The target was a gelsolin-like domain-containing protein from the Peronosporaceae, possibly just one domain of it.

Target sequence: MATQGLRIIDLPGALLDQSYVVQIWLLNNCIFVWMGSGADKPRLGSLSTAIATRYSPMPLITSIVGAPEMEEQQIAQRLARRTGRQCFVSCQLPDH

Its site combined largely hydrophobic strands with a neighbouring helical surface, bordered by arginines. The binder was an antibody Fv.

Starting design: VH: QVQLQESGPGLVKPSETLSLTCTVSGFPVKLDALHWVRQAPGKGLEWLGVIALAVLTQYNTPFTSRLTISVDTSKNQFSLKLSSVTAADTAVYYCARQEDSYLAHWGQGTLVTVSS VL: EIVLTQSPDFQSVTPKEKVTITCRASQSVSNKLHWYQQKPDQSPKLLIKHASTLASGIPSRFSGSGSGTDFTLTINSLEAEDAATYYCQQSNSLPFTFGQGTKLEIK

Computed backbone of the complex, before any changes:
Amino acid sequence: MATQGLRIIDLPGALLDQSYVVQIWLLNNCIFVWMGSGADKPRLGSLSTAIATRYSPMPLITSIVGAPEMEEQQIAQRLARRTGRQCFVSCQLPDH
Amino acid sequence: QVQLQESGPGLVKPSETLSLTCTVSGFPVKLDALHWVRQAPGKGLEWLGVIALAVLTQYNTPFTSRLTISVDTSKNQFSLKLSSVTAADTAVYYCARQEDSYLAHWGQGTLVTVSS
Amino acid sequence: EIVLTQSPDFQSVTPKEKVTITCRASQSVSNKLHWYQQKPDQSPKLLIKHASTLASGIPSRFSGSGSGTDFTLTINSLEAEDAATYYCQQSNSLPFTFGQGTKLEIK
């Protein structure tokens, strides 16, 4: 149990002529993902969470902060399914 | 201790698909950011692409039409498929694991030769 | 994409001398520039992360400096075991790119 702790992954990206930043925080039992422009100060804006349960084939989604767009919640749900962890996602990228 | 090891055929014919697997021990691939990098004989290092959290993929521009990176969580492996290879794809292929923003752990590399 | 240009391409040096290798980026990479050492028939090994921070287990004769576009790797009092090819790499934007490499040989 000596290896428990926070792990951060700082990954740049590019979408439709714009650069962006993906920051991933790997915690003991959950994952936090922030996506946003590298040009502006980071802002939370909105936050959604998804968790897989034995009561539903699809991970449950809940908005925690703000009025998230559909893509933020879909990303959280997809990540929760693939990783098996509760995922908290804040997506501050512009709409398609 | 995180360890990475590449495996796959060392010889591939032109126009076929190059397929490599990296076996990861010490950490789950579905919670990692994992990269492929190659080095042509006597040449420098070329970044090919990344898969993070088993979902987030990005490929270097020249390879977007030919390259696929995927994970197999049950075997704790991630793989590279490069289609329509030519002699220019002859290289040593490395898998690497990201910490923060840098590539902290590397496999030993595997040479793939594209030849008739 | 961000081009990294190293200087020199090749240098033959005597032990105990100071060696300086430069890496110039075509646009700012902030401090997201890393240095790797590659010995013959081996995989790259991380030396310096974020321009100036020594990676774990790396001898203190290695140091790095710079920010933005101009970066330097310094080896104080070169050892015979430092004969290798050195690469800078940026992680500020995708694609990740490497410098063309600097090969050091010992006289």
């Amino acid at each position: 149990m000596a290896t428990q702790g926070l792990r951060i992954i700082d990954l740049p990206g590019a979408l439709l002529d714009q650069s962006y930043v993906v920051q991933i925080w790997l915690l003991n039992n959950c994952i936090f993902v922030w996506m946003g422009s590298g040009a502006d100060k980071p802002r939370l804006g909105s936050l959604s969470t998804a968790i897989a349960t034995r009561y539903s084939p699809m991970p449950l989604i809940t908005s925690i902060v703000g009025a998230p767009e559909m893509e933020e919640q879909q990303i959280a749900q997809r990540l929760a399914r693939r990783t098996g962890r509760q995922c908290f996602v804040s997506c501050q990228l512009p709409d398609h | 201790q995180v360890q990475l090891q590449e495996s796959g055929p060392g010889l591939v014919k032109p126009s076929e698909t190059l397929s490599l697997t990296c076996t990861v021990s010490g950490f789950p691939v579905k919670l990692d950011a994992l990269h492929w990098v190659r080095q042509a004989p006597g040449k420098g290092l070329e970044w090919l692409g990344v898969i993070a959290l088993a979902v987030l993929t990005q490929y270097n521009t020249p390879f977007t039409s030919r390259l696929t990176i995927s994970v197999d969580t049950s075997k704790n492996q991630f793989s590279l498929k490069l289609s329509s290879v030519t002699a220019a794809d002859t290289a040593v292929y490395y898998c690497a694991r990201q910490e923060d923003s840098y590539l902290a752990h590397w496999g030993q590399g595997t040479l793939v030769t594209v030849s008739s | 994409e961000i081009v990294l240009t190293q200087s020199p391409d090749f240098q033959s040096v005597t032990p105990k001398e100071k060696v300086t290798i430069t890496c110039r980026a075509s646009q700012s990479v902030s401090n997201k520039l890393h240095w790797y050492q590659q010995k013959p028939d081996q995989s790259p090994k991380l030396l310096i992360k974020h321009a100036s921070t020594l990676a774990s287990g790396i001898p203190s004769r290695f140091s790095g400096s710079g920010s933005g576009t101009d970066f330097t790797l310094t080896i104080n009092s070169l050892e015979a075991e430092d004969a290798a090819t050195y690469y800078c790499q940026q992680s500020n934007s995708l694609p990740f790119t490497f410098g063309q490499g600097t090969k050091l040989e010992i006289k």

All structures, and every verdict on whether a change strengthened, weakened or preserved binding, came from computation rather than measurement. Numbering runs sequentially along each chain, and residues without a VH or VL label are the target's.

At the start, CDR-H1 met Arg7, Thr83 and Arg85, while CDR-H2 covered Ile24 and the helical Arg78, Leu79 and Arg82. CDR-H3 paired with the backbone of Ile8 and Asp10, and VL reached Asp10 and Pro12.

## Candidate 1

VH Asp32Tyr + VH Gln98Leu sharply lowered predicted affinity. In the parent, VH Asp32 formed a salt bridge with Arg7, and VH Gln98 hydrogen-bonded to Arg7 and the Asp10 backbone. The candidate could not be placed reliably on the target, so losing these polar links was only a possible cause.

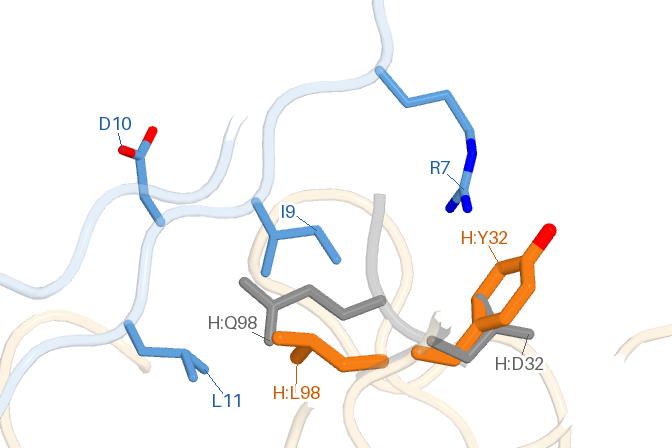
VH Gln98Leu + VH Asp32Tyr near Arg7, Ile9, Asp10 and Leu11, with old side chains gray, new ones orange and target residues blue. Throughout, dashed lines are the polar contacts of just the one model drawn; the text follows the consensus of the predictions, so the two can differ.

## Candidate 2

Introduced into the parent, VH Asp32Tyr + VH Ala54Gly + VL Leu94Met was a setback for predicted binding. The tyrosine traded the Arg7 salt bridge for hydrogen bonds to Gln4 and Arg7 and added packing, while the methionine stayed on Pro12. The glycine let go of Arg82, and nearby contacts with Leu79 and Thr83 were lost, suggesting a looser hold on the helix.

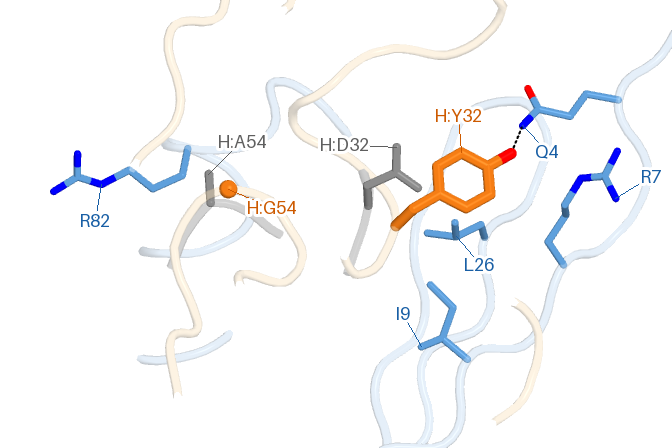
VH Asp32Tyr + VH Ala54Gly with Gln4, Arg7, Ile9, Leu26 and Arg82.

## Candidate 3

Predicted affinity for the VH Lys30Glu + VL Leu94Met variant went up, and it became the parent. The glutamate still rested against Thr83, though without lysine's hydrogen bond. The methionine reached Leu11 as well as Pro12, and VH Gln58 gained a bond to the Pro12 backbone. An acid near the target's arginines and a flexible hydrophobe on the strand could each have helped.

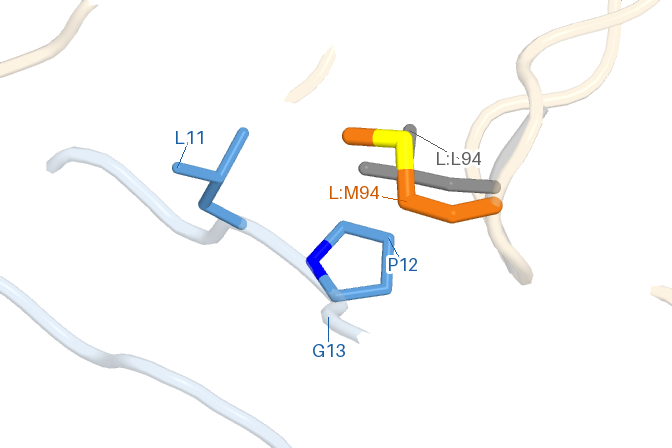
VL Leu94Met beside Leu11, Pro12 and Gly13.

## Candidate 4

When VH Glu30Asn + VH Val55Gly + VH Gln58His was applied, computed binding went down. The asparagine bonded to the backbone of Arg82 and Thr83. However, glycine gave up most of valine's packing against Arg78, Leu79 and Arg82, and histidine lost glutamine's bonds to the Pro12 and Ala14 backbone. Those losses probably outweighed the gain.

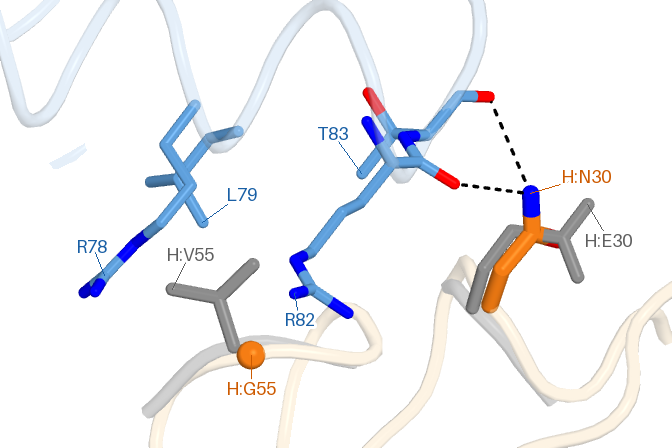
VH Val55Gly + VH Glu30Asn with Arg78, Leu79, Arg82 and Thr83.

## Candidate 5

The binder bearing VH Ala52Val + VH Leu53Phe + VL Lys32His was predicted to stick far worse than the parent. The valine met Leu11, while the phenylalanine kept Ile24 but left Leu79 for Leu26 and Ile31. Other helix contacts fell away, perhaps because the added bulk displaced CDR-H2. The histidine also lost lysine's salt bridge to Asp10.

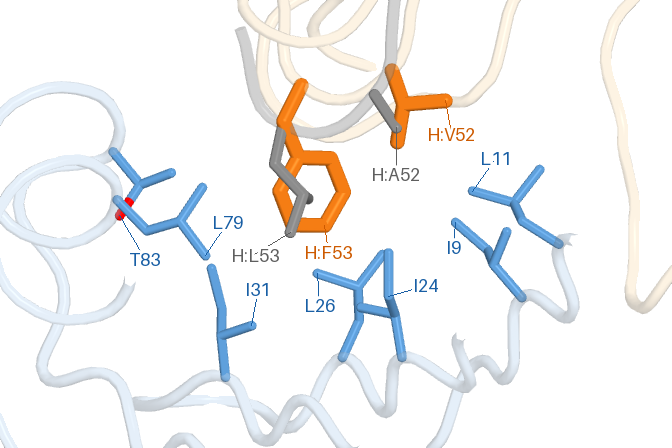
VH Leu53Phe + VH Ala52Val among Leu11, Ile24, Leu26, Ile31 and Leu79.

## Candidate 6

VH Leu31Asp + VH Gln98Arg + VL Asn92Met greatly reduced modelled affinity. Previously, VH Leu31 lay against Thr83 and Arg85, VH Gln98 bonded to the Asp10 backbone, and VL Asn92 only grazed Pro12. No dependable arrangement emerged for the candidate, so contacts could not explain the drop.

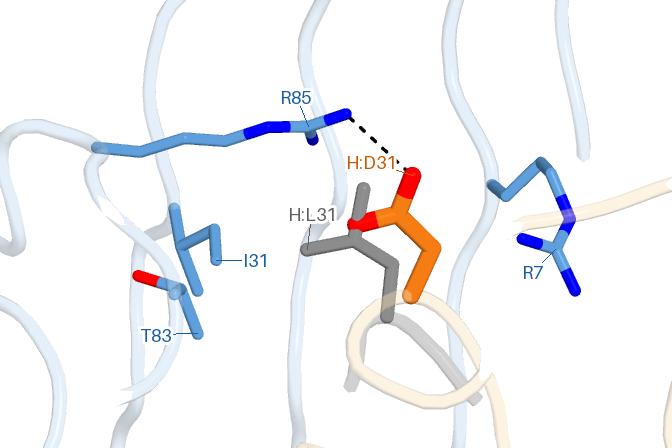
VH Leu31Asp near Arg7, Ile31, Thr83 and Arg85.

## Candidate 7

In the parent, VH Glu30Asp + VH Leu31Phe + VH Ala54Glu dealt a large blow to predicted binding. Both new acids made little contact with the helix, so nearby positive charge was apparently not enough. The phenylalanine reached Leu26 and Ile31 but lost the backbone bond to Arg7. Contacts with Leu79 and Met35 also went, suggesting a wider disturbance of the fit.

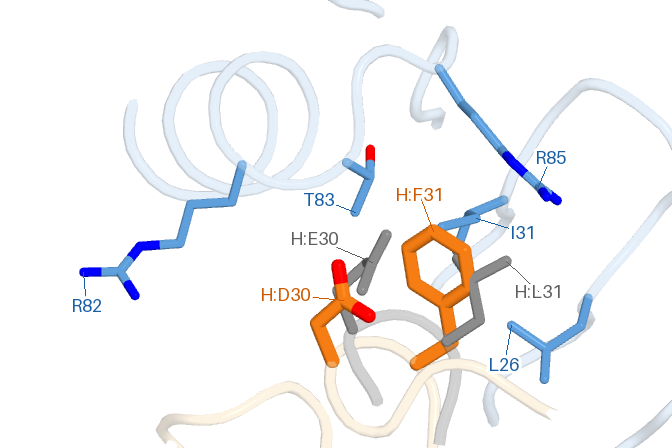
VH Leu31Phe + VH Glu30Asp with Leu26, Ile31, Arg82, Thr83 and Arg85.

## Candidate 8

Expected affinity for the VH Leu31Tyr + VH Gln58Tyr + VL Ser91Gln variant fell steeply. VH Tyr31 kept leucine's contacts and added hydrogen bonds to Thr83 and Arg85, while VL Gln91 remained peripheral. VH Tyr58 bonded to Tyr20 instead of the Pro12 and Ala14 backbone, and VH Leu56 left Met35. These mixed shifts did not readily explain so large a fall.

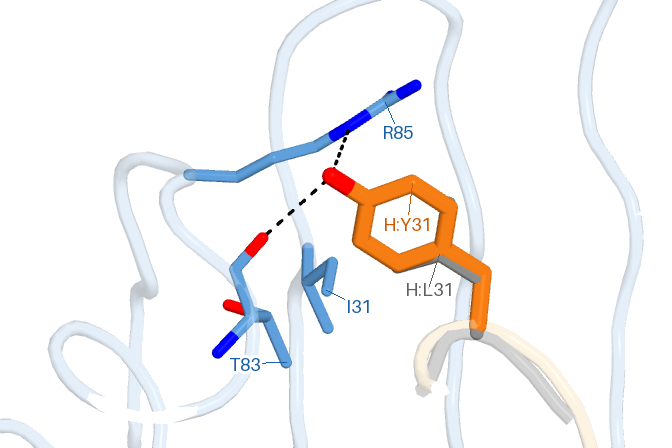
VH Leu31Tyr beside Ile31, Thr83 and Arg85.

## Candidate 9

With VH Leu31Pro + VH Arg97Tyr + VL Asn92Leu applied, computed binding went far down. The tyrosine replaced a like-charge encounter with Arg7 by a hydrogen bond, and VL Leu92 only brushed Pro12. The proline lost the backbone bond to Arg7 and shifted from Thr83 and Arg85 to Leu26 and Ile31. Its rigid ring may have reshaped CDR-H1.

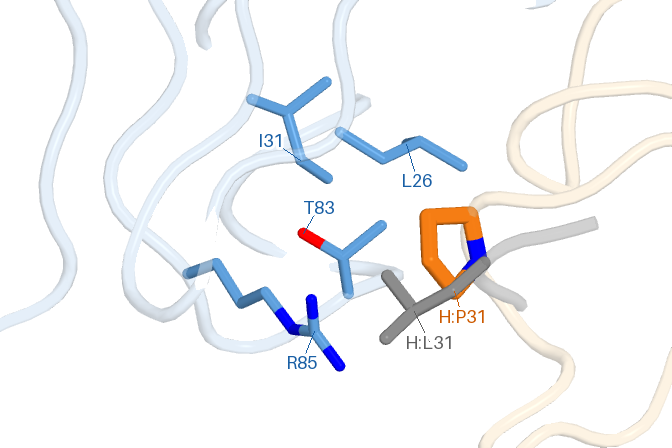
VH Leu31Pro with Leu26, Ile31, Thr83 and Arg85.

## Candidate 10

The binder carrying VH Gln98Lys + VH Asp100Ile was predicted to hold the target less well than the parent. Both positions kept their bonds to the target backbone, and isoleucine removed a negative charge close to Asp10. Yet the salt bridge from VL Lys32 to Asp10 disappeared, along with contacts to Met35 and Leu11, possibly costing more than the relief of repulsion gained.

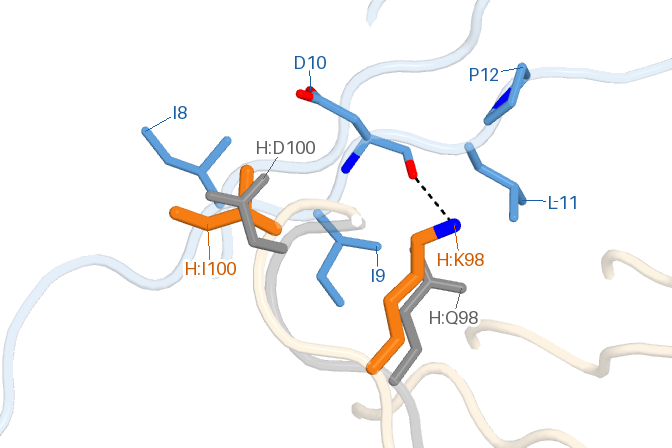
VH Gln98Lys + VH Asp100Ile along Ile8 to Pro12.

## Candidate 11

VH Phe27Gln + VH Ala33Met + VH Ala52Trp cut predicted affinity severely. In the parent, the phenylalanine leaned on Arg7, VH Ala33 touched Ile9, and VH Ala52 sat near Leu11 and Ile24. The candidate had no trustworthy placement, but large side chains replacing alanines so near the strands plausibly caused crowding.

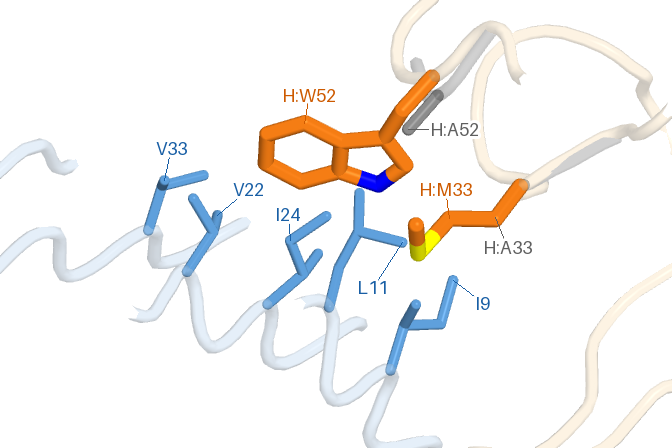
VH Ala52Trp + VH Ala33Met laid onto the parent's pose, with Ile9, Leu11, Val22, Ile24 and Val33.

## Candidate 12

Brought into the parent, VH Phe27His + VH Leu31Asp was a step back for modelled binding. The histidine hydrogen-bonded to Arg7 where phenylalanine had packed, and the aspartate exchanged leucine's packing against Thr83 and Arg85 for a salt bridge with Arg85. Polar groups must shed water to pair, and these pairings may not have repaid that cost.

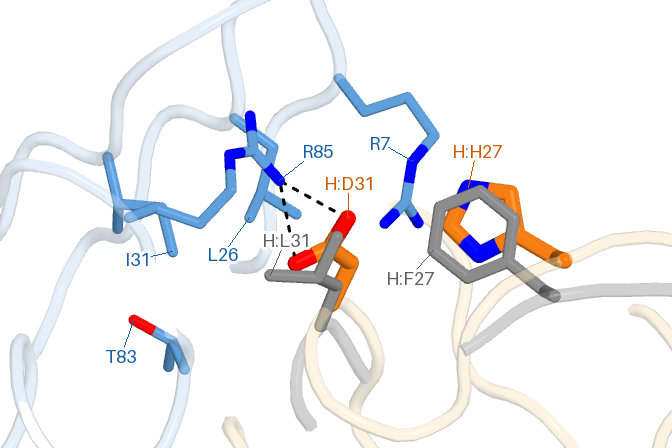
VH Leu31Asp + VH Phe27His near Arg7, Leu26, Ile31, Thr83 and Arg85.

## Candidate 13

Predicted affinity for the VH Asp32Ser + VH Val50Tyr + VL Phe96Ile variant rose, making it the parent. The tyrosine kept valine's contact with Leu11 and added a hydrogen bond to the Pro12 backbone, while the isoleucine stayed against Pro12. Nearby, VH Gln58 exchanged its Pro12 bond for one to Tyr20, VH Gln98 reached Leu11, and VL Met94 moved from Leu11 to Ala14.

The serine gave up the Arg7 salt bridge, and VH Leu31 lost its bond to Arg7, so neither appeared essential. A better fit around Leu11 and Pro12 may have compensated, though no change was tested alone.

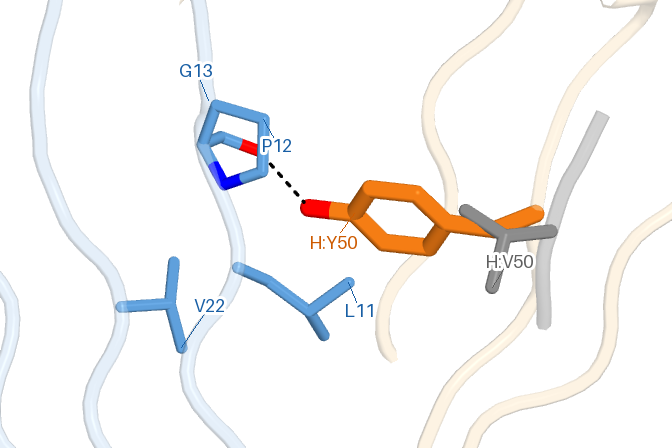
VH Val50Tyr with Leu11, Pro12, Gly13 and Val22.

## Candidate 14

When VH Asp100Val + VL Met94Val was applied, computed binding stayed about flat, and the parent was kept. VL Val94 covered Pro12, Gly13 and Ala14 as methionine had. VH Val100 retained backbone pairing with Asp10 but not Ile8, a loss perhaps offset by removing the like charge.

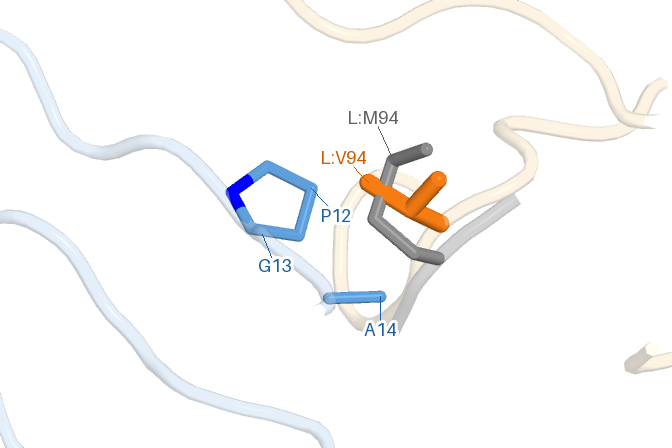
VL Met94Val beside Pro12, Gly13 and Ala14.

## Candidate 15

The binder bearing VH Tyr50Val + VH Asp100Glu + VL Ile96Phe was expected to stick worse than the parent. The glutamate preserved the backbone pairing, and the phenylalanine still met Pro12. The valine lost tyrosine's bond to Pro12 and scarcely reached Leu11, while VH Gln58 lost Tyr20 and VH Gln98 left Leu11. This supported a role for VH Tyr50 without isolating it.

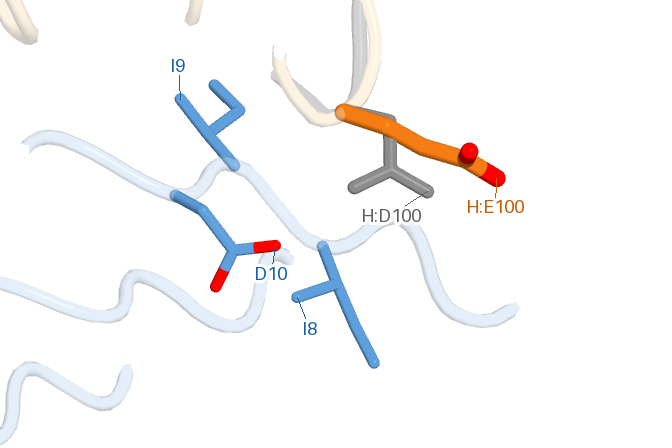
VH Asp100Glu alongside Ile8, Ile9 and Asp10.

## The resulting design

Candidate 13 was the best overall, with predicted binding far better than at the start. It carried VH Lys30Glu + VH Asp32Ser + VH Val50Tyr + VL Leu94Met + VL Phe96Ile, and its interface was modelled with confidence.

Final design: VH: QVQLQESGPGLVKPSETLSLTCTVSGFPVELSALHWVRQAPGKGLEWLGYIALAVLTQYNTPFTSRLTISVDTSKNQFSLKLSSVTAADTAVYYCARQEDSYLAHWGQGTLVTVSS VL: EIVLTQSPDFQSVTPKEKVTITCRASQSVSNKLHWYQQKPDQSPKLLIKHASTLASGIPSRFSGSGSGTDFTLTINSLEAEDAATYYCQQSNSMPITFGQGTKLEIK

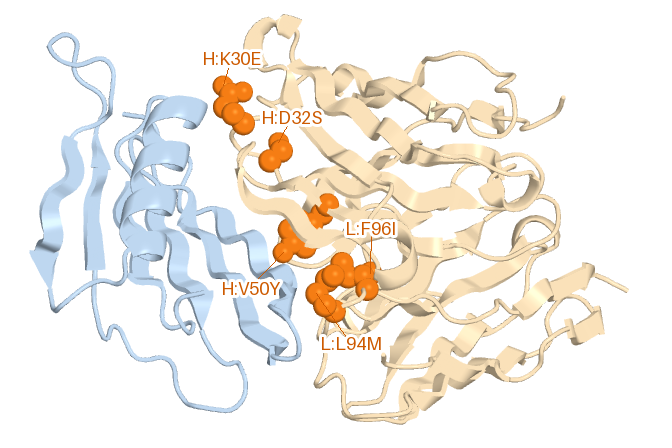
The final complex, with the target pale blue, the binder pale orange and side chains differing from the start as orange spheres.

The predictions favored close coverage of the target from Ile8 to Ala14, although grouped changes left individual preferences as inferences. VH Tyr50 and VH Gln58 supplied hydrogen bonds and packing, VH Gln98 bonded to the backbone, and VL Lys32 paired with Asp10. Aliphatic or methionine side chains suited VL positions 94 and 96 around Pro12, while VH position 100 contributed mainly through its backbone.

Toward the helix and the arginines, the predictions favored hydrophobic packing from VH Phe27, VH Leu31, VH Leu53, VH Ala54 and VH Val55, with glutamate at VH position 30. They disfavored combinations that enlarged the alanines at VH positions 33 and 52, put glycine at VH position 54 or 55, or replaced VH Leu31, VH Gln58 or VH Gln98, even when new hydrogen bonds or salt bridges appeared.